An arginine on a helix near the N-terminus stands out in this binding site, a positive charge among valine, alanine and methionine side chains. Beside that helix lie strands carrying tyrosines and further basic residues. The site belongs to PhnG, a subunit of alpha-D-ribose 1-methylphosphonate 5-triphosphate synthase from Vibrionaceae.

The target sequence: MIAVSERASWMSTLAQSQQSELEQLWHSTKIEASYQMVRQTEIGLAQVRARMGGSGREFNMGDATITRAVVKLDSGEMGYSYLRGRNKAQAELAAVIDGLLQTQSHHEQLMRMVIEPLAAMKKEQQQLRAKEVATSKVDFFTMVRGED

The starting design, a helical minibinder of 89 residues: PSEKELEERAIELAEASFEYVFVLYNYEENAGEDSPEERERKKALMKRMYEEIMKVLGAPGGEELIEYLKKKHPNVLRFLIYVYKKYNQ

The predicted pose of the binder on its target:
């Protein structure tokens, strides 16, 4: 029912969210999720190396800090998150939301109340940054040409 | 294999397929910024994840595992099919 590319899209939106924005939008849904942790929330790349067959050093993604969470909803869906940084609470919440987005009971609500607003905030931030870069390029170009 | 063993394998496949898709979209999104070394690390990681997934599916009981996924974890099965198609393009 739900395309993998659609899920990859909302997982990316959750991964790029700011913690305060995610939490505020989540709390406005009034959803009380029932879930269990499949693994303890983890910081770093050690878990990836273990899954890659023990030699992990060849497959280490460098020194980037990554926080992971995997949850299982009482309804059976598994939610997953990968966040850059050290925020365990955000990673767990993102995983819960990923799981709930796979359910028919919560999909539309979470898309409208959480995912779409986060994507809109990110798009607006990206547009503002593009304007700042363009402005800086104009200023730089003016300085380089000099006032002959 | 017991239902508990099937569930444990399903979780393993779910984690591997989710991570594969995450690394793939990261690879695609960052293609312009990644160094050649970073791009190769991401490709090697995806290859190893794919091999791990195929190893689990090819182990004894793999057909029973697929039937279990159809019933209990259809979204995991969708991810596995996606991973198979993307890797073999």
């Amino acid at each position: 029912m739900i395309a993998v590319s659609e899920r990859a899209s909302w997982m990316s939106t959750l991964a790029q969210s700011q913690q305060s924005e995610l939490e505020q939008l989540w709390h406005s849904t009034k959803i009380e999720a029932s879930y269990q942790m499949v693994r303890q929330t983890e910081i770093g790349l050690a878990q990836v190396r273990a899954r890659m067959g023990g030699s992990g050093r060849e497959f280490n993604m460098g020194d980037a800090t990554i926080t992971r969470a995997v949850v299982k909803l009482d309804s059976g869906e598994m939610g997953y998150s990968y966040l850059r940084g050290r925020n365990k609470a955000q990673a767990e919440l993102a995983a819960v939301i990923d799981g709930l987005l796979q359910t028919q009971s919560h999909h539309e609500q979470l898309m409208r109340m959480v995912i779409e607003p986060l994507a809109a905030m990110k798009k607006e931030q990206q547009q503002l940054r593009a304007k700042e870069v363009a402005t800086s390029k104009v200023d730089f170009f003016t300085m380089v040409r000099g006032e002959d | 294999p017991s239902e508990k063993e099937l569930e444990e394998r399903a979780i393993e496949l779910a984690e591997a397929s989710f991570e594969y898709v995450f690394v793939l979209y990261n690879y695609e999104e960052n293609a312009g910024e990644d160094s050649p070394e970073e791009r190769e690390r991401k490709k090697a990681l995806m290859k190893r994840m794919y091999e791990e997934i195929m190893k689990v599916l090819g182990a004894p009981g793999g057909e029973e595992l697929i039937e279990y996924l159809k019933k209990k974890h259809p979204n995991v099965l969708r991810f596995l099919i996606y991973v198979y198609k993307k890797y073999n393009q």

Each step tests one or more binder mutations against the baseline, the best design so far. The structures, and every verdict on whether binding rises, falls or holds, come from computation rather than measurement.

Step 1. What does E12D do on the binder's first helix?

Prediction: The modelled interaction gets stronger, and E12D enters the baseline. The glutamate has no lasting partner, whereas the shorter aspartate forms salt bridges with target R39 and R51, a plausible fit for this basic patch. The binder also shifts, bringing its A14 against target Y80 and its V21 against target A8, while its E7 loses a salt bridge to target K72. The gain may therefore reflect more than the new charge pairs.

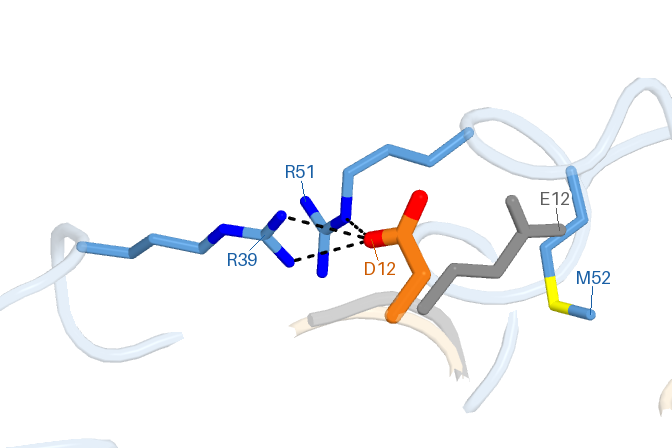
E12D near target R39, R51 and M52, with the old binder laid onto the new pose, the old side chain gray, the new one orange and target residues blue. Each close-up shows one of several predicted models, with close polar atoms joined by dashes; only those that persist from model to model count as bonds in the text.

Step 2. How about D12W+Y84F, on helices 1 and 4?

Prediction: Predicted affinity decreases sharply, so the baseline stays. Tryptophan cannot keep the aspartate's salt bridges to target R39 and R51, and its bulk may be hard to accommodate. Binder Y84 has no regular contact to lose, though its hydroxyl could matter to the fold. The variant cannot be placed reliably, so both ideas are inferences.

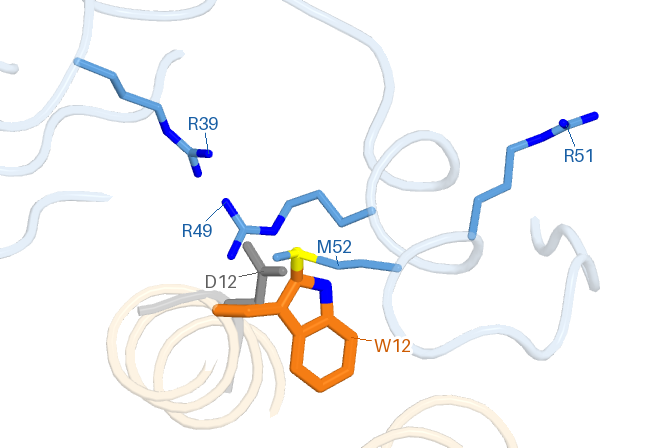
D12W beside target R39, R49, R51 and M52.

Step 3. What happens with E8L+Y82R, on the same helices?

Prediction: This pair scores far below the baseline. Binder E8 engages target R39 through a salt bridge and a backbone hydrogen bond, and binder Y82 rests on target V4. No trustworthy arrangement emerges for the variant, but removing an acid beside an arginine and adding a charge beside a valine could each be costly.

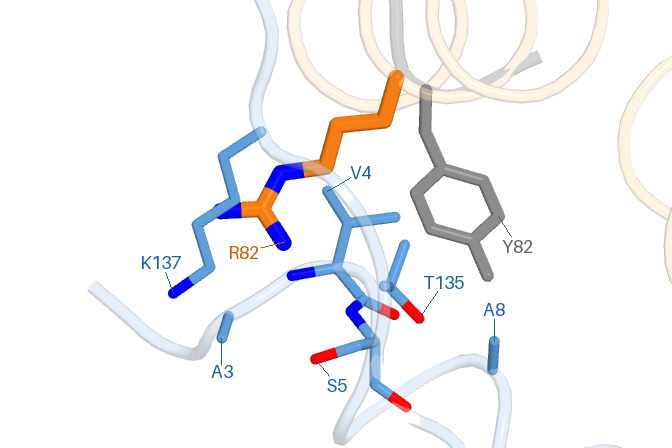
Binder Y82R laid onto the earlier pose, near target V4, S5 and A8.

Step 4. Where does F18L+K70W, on helices 1 and 3, lead?

Prediction: It is predicted to diminish binding greatly. Binder F18 lies at the heart of the site, against target R7, M11, Y80 and Y82, while binder K70 has no consistent partner. Leucine may give up the ring's contacts and offer nothing in return, although the pose is uncertain and the tryptophan could share the blame.

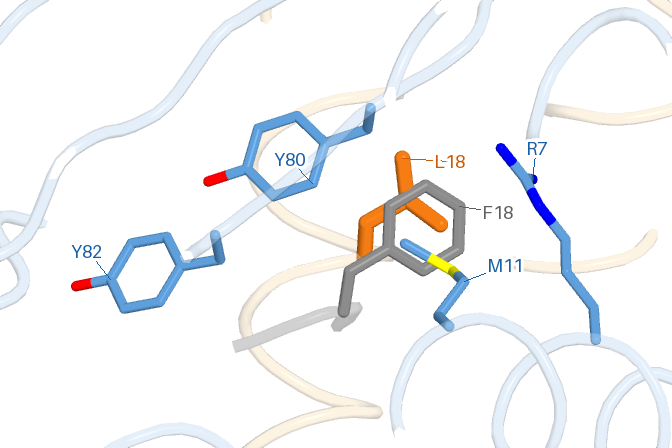
F18L among target R7, M11, Y80 and Y82.

Step 5. What comes of D12E+I53Q, on helices 1 and 2?

Prediction: The modelled interaction gets much weaker. Binder position 12 returns to the glutamate that fared less well in step 1. Binder I53 only grazes target M52, so a polar replacement might act through the binder's own packing instead. With no dependable structure, the contributions cannot be separated.

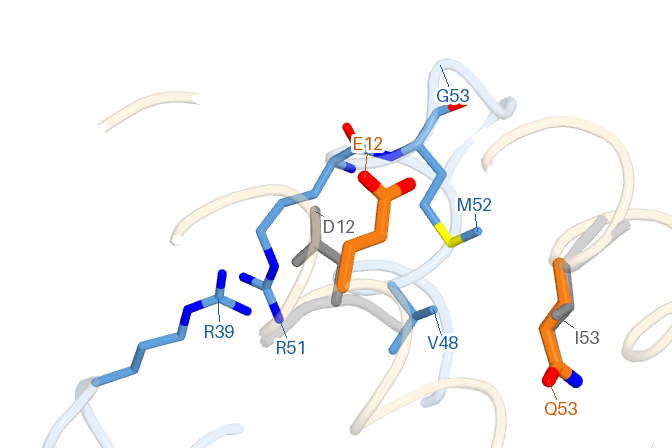
D12E+I53Q laid onto the earlier pose, near target R39, R51 and M52.

Step 6. How does V21L+E29T fare, with both mutations on helix 1?

Prediction: Predicted affinity decreases. In the baseline, binder V21 sits against target A8, and binder E29 hydrogen-bonds to target Q16. Leucine may crowd a close fit between helices, and threonine may not reach the glutamine, but the variant's position is too uncertain to tell.

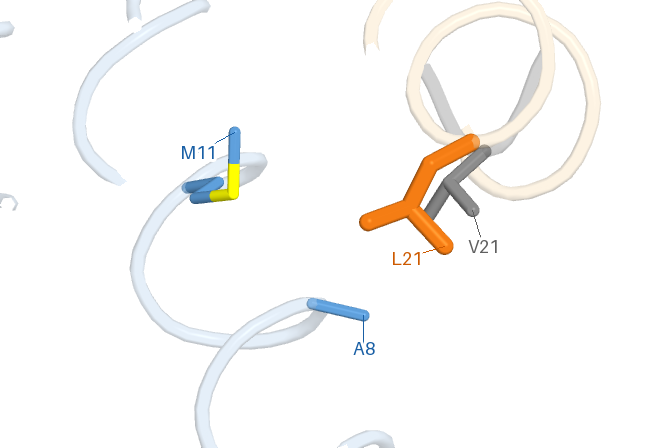
V21L laid onto the earlier pose, beside target A8 and M11.

Step 7. And D12M+E29Q, along the same helix?

Prediction: The variant scores about level with the baseline, which is kept. Neither new side chain holds a steady contact, so the links to target R39, R51 and Q16 from these positions disappear. The binder shifts, however: its E7 regains target K72, its V21 meets target V4, and its F22 meets target M11. These gains may offset the losses, suggesting that the D12 salt bridges are replaceable.

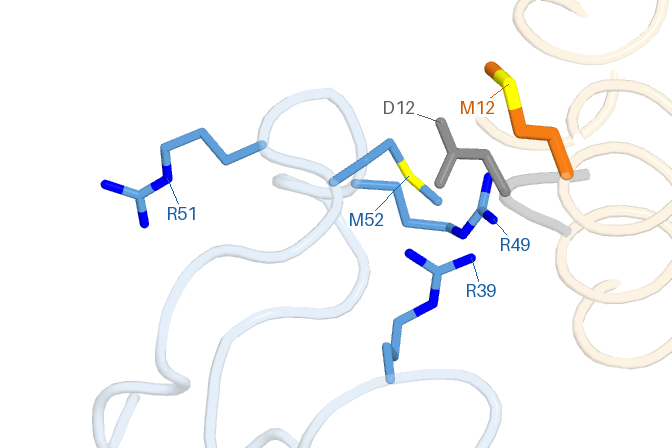
D12M near target R39, R49, R51 and M52.

Step 8. What is the effect of Y25Q+F79R, on helices 1 and 4?

Prediction: A large decrease in predicted affinity follows. Both original rings lean on the target's N-terminal helix, binder Y25 on A8 and S12, and binder F79 on V4 and R7. The variant finds no convincing pose. An arginine at 79 would face target R7, making repulsion a reasonable suspect alongside the lost packing.

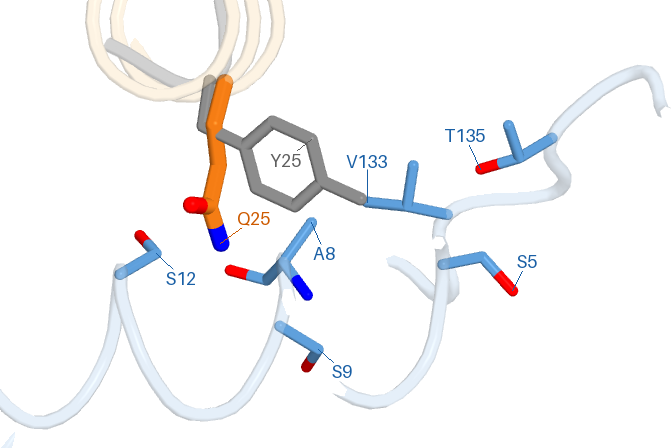
Y25Q laid onto the earlier pose, near target A8, S9 and S12.

Step 9. What if those helices carry F18W+Y82M?

Prediction: The result scores well below the baseline, by a wide margin. Tryptophan may be too large for the space binder F18 occupies between target R7, M11, Y80 and Y82. Methionine, meanwhile, replaces the binder ring that covers target V4. No reliable complex is available to distinguish these explanations.

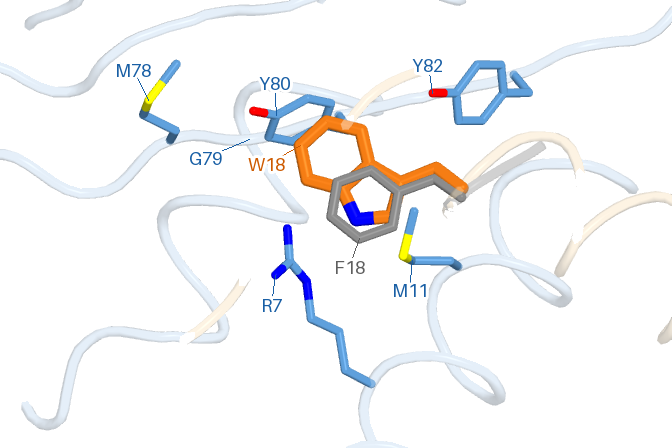
F18W laid onto the earlier pose, among target R7, M11, Y80 and Y82.

Step 10. How does I53S+Y82R, on helices 2 and 4, compare?

Prediction: Modelled binding is far weaker, and the placement is again unclear. Serine removes a hydrophobic side chain that only brushes target M52, and arginine replaces the tyrosine lying on target V4. Every variant that changes binder Y82 has fallen steeply, which hints that the ring matters, though each carries a second mutation.

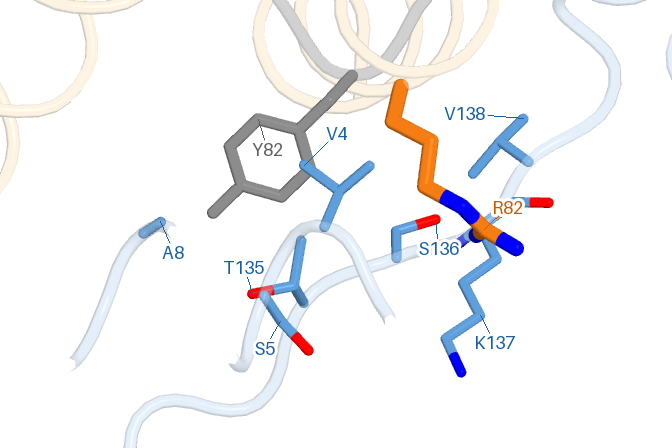
Binder Y82R laid onto the earlier pose, with target V4, A8 and K137 nearby.

Step 11. What about L45Q+F79D, also on helices 2 and 4?

Prediction: Predicted affinity increases greatly, and both mutations join the baseline. Where binder F79 lay against target V4 and R7, aspartate forms a salt bridge with R7. Binder position 45 trades packing against target F59 for a hydrogen bond to target Y82. Both new side chains give a polar target group a matching partner, so neither can take sole credit. The pose moves too, with binder E7, V21 and F22 picking up target K72, V4 and M11, respectively. Binder E8 loses its backbone hydrogen bond to target R39, and binder A14 leaves target Y80.

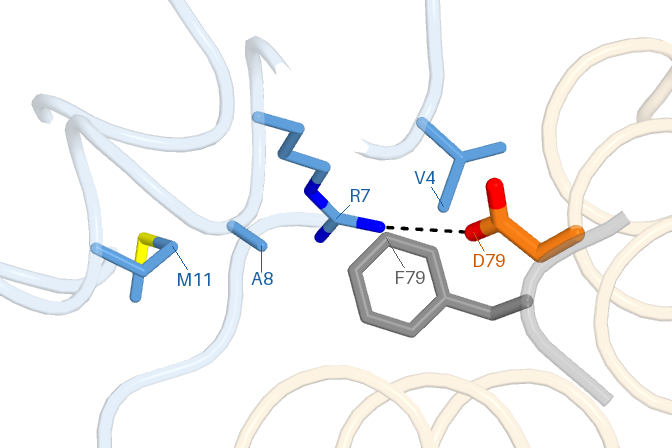
F79D beside target V4, R7, A8 and M11.

Step 12. What does E19G alone do on helix 1?

Prediction: It is predicted to diminish binding and is not kept. Binder E19 forms a salt bridge with target R68 and lies against target Y82. Glycine does neither, merely skimming target Y80 in a shifted pose. The lost contacts probably explain the decline, and glycine may also loosen the helix.

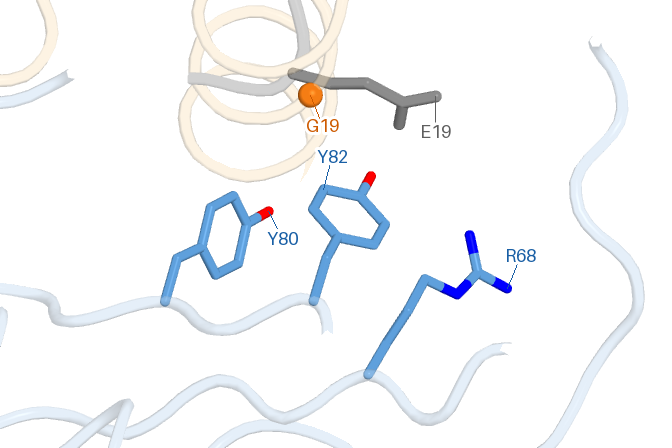
E19G near target R68, Y80 and Y82.

Step 13. How does the design respond to E7M+R78L, on helices 1 and 4?

Prediction: The modelled interaction gets much weaker, with no well-defined pose. Methionine cannot reproduce binder E7's salt bridge to target K72. Binder R78 lies against target M1 and V4 and hydrogen-bonds to target Q102 and the backbone of I2. Leucine would relieve the like-charge approach to target R7, but that apparently does not repay the pair's lost polar contacts.

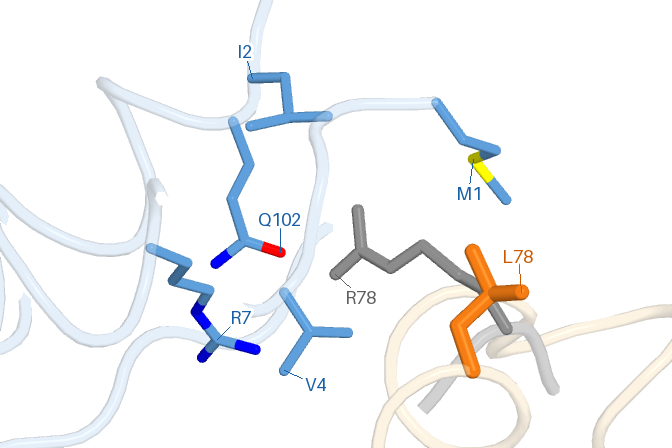
R78L among target M1, I2, V4, R7 and Q102.

Step 14. What follows from F18S+N75T, again on helices 1 and 4?

Prediction: The pair is predicted to boost binding greatly and becomes part of the baseline. Serine gives up the phenylalanine's packing against target R7 and M11, but hydrogen-bonds to R7 and still touches target Y80. Binder position 75 makes only glancing contact, with target M1, E77 and Q102 before and Q102 after. As the pose adjusts, binder E19 gains packing and a hydrogen bond with target Y80, while binder E15 comes near the like-charged target E42. A small polar residue may suit this spot better than leucine or tryptophan, although the serine is not tested alone.

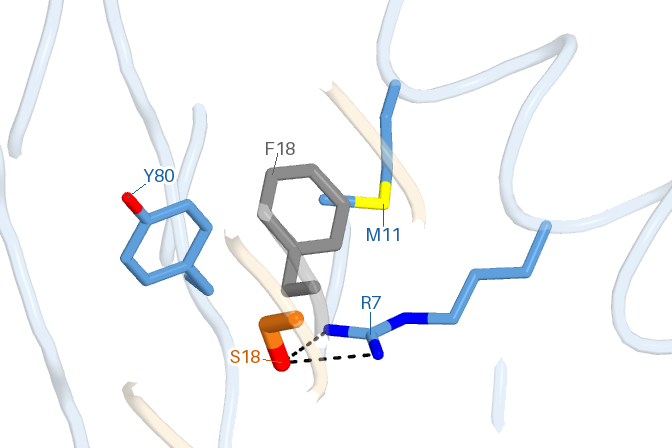
F18S beside target R7, M11 and Y80.

Step 15. Where does E19M+F22W, on helix 1, land?

Prediction: It scores below the baseline. Methionine lies against target R68, Y80 and Y82 but lacks the glutamate's salt bridge and hydrogen bond. Tryptophan touches target M11, A15 and Y82, just as phenylalanine does. Together with step 12, this points to the missing acid as the likelier cause.

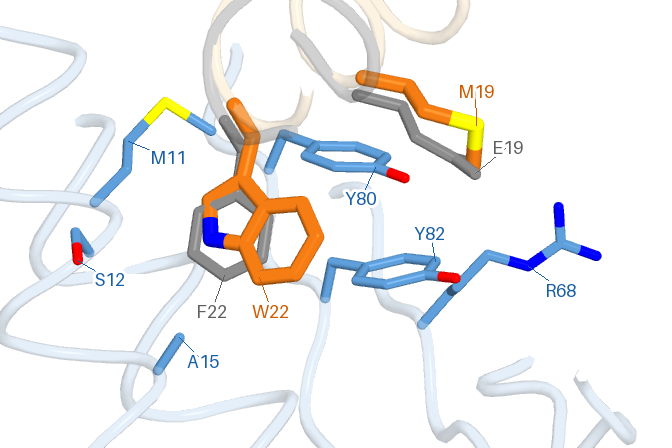
E19M+F22W near target M11, A15, R68, Y80 and Y82.

Step 16. What does Y25H+R41E do on helices 1 and 2?

Prediction: Predicted affinity is essentially unchanged, and the baseline stands. Histidine keeps the tyrosine's contact with target A8 but loses S9 and S12. Binder position 41 hardly reaches target R49 with either charge, which may be why an apparently attractive reversal brings no net gain.

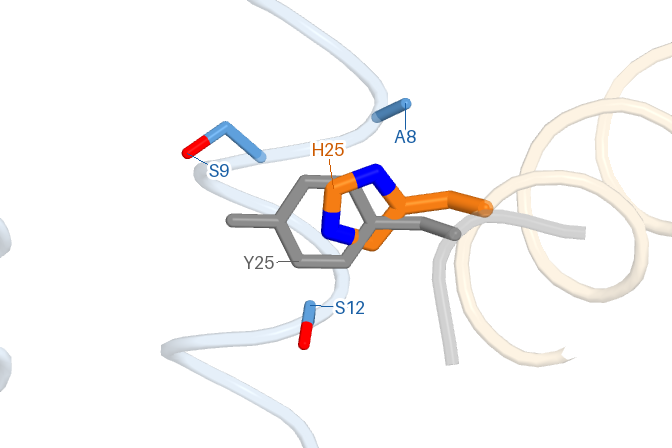
Y25H beside target A8, S9 and S12.

Step 17. How about E37Y on helix 2?

Prediction: The modelled interaction holds about steady, so the mutation is not adopted. The glutamate sits at the fringe of target R49 and R51, and tyrosine settles against R49. That extra contact brings no evident benefit.

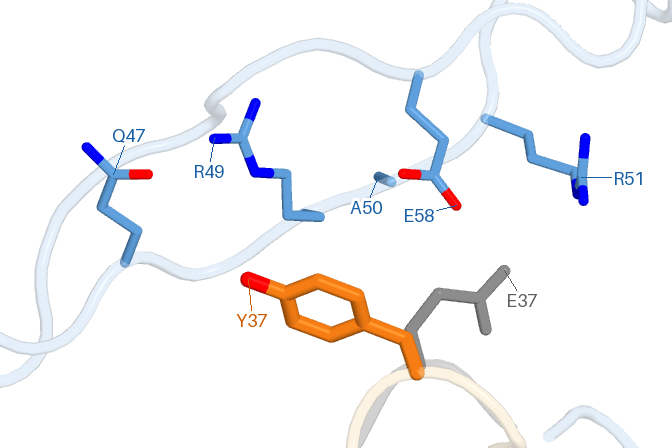
E37Y near target Q47, R49 and R51.

The best design overall carries E12D+F18S+L45Q+N75T+F79D. It scores far above the start, and its interface is predicted with confidence.

Its sequence: PSEKELEERAIDLAEASSEYVFVLYNYEENAGEDSPEERERKKAQMKRMYEEIMKVLGAPGGEELIEYLKKKHPTVLRDLIYVYKKYNQ

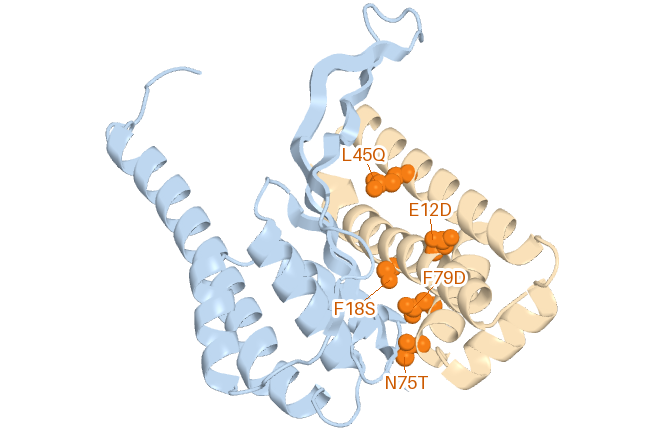
The whole final complex, with the target pale blue, the binder pale orange and side chains that differ from the start as orange spheres.

The predictions favor a binder that meets this target's basic residues with acids: D79 for target R7, E19 for R68, E7 for K72, and D12 and E15 for R39. Single mutations support E19 and D12, although a shifted pose can apparently make up for losing the latter. Near the center, the favored design uses neutral hydrogen-bonding side chains, S18 toward target R7 and Q45 toward target Y82. Like D79, each is supported only as part of a pair.

Around these, the models favor keeping hydrophobic packing: binder I11 and A14 on target M78, V21 on V4 and A8, F22 on M11 and A15, and the binder's Y82 on V4. Binder R78 adds hydrogen bonds to target I2 and Q102, while binder positions 37 and 41 appear tolerant. The predictions argue against removing the acid at binder position 19 and, less certainly because the mutations come in pairs, against a positive charge at 79 or 82, leucine or tryptophan at 18, tryptophan at 12, leucine at 78 and a polar residue at 53.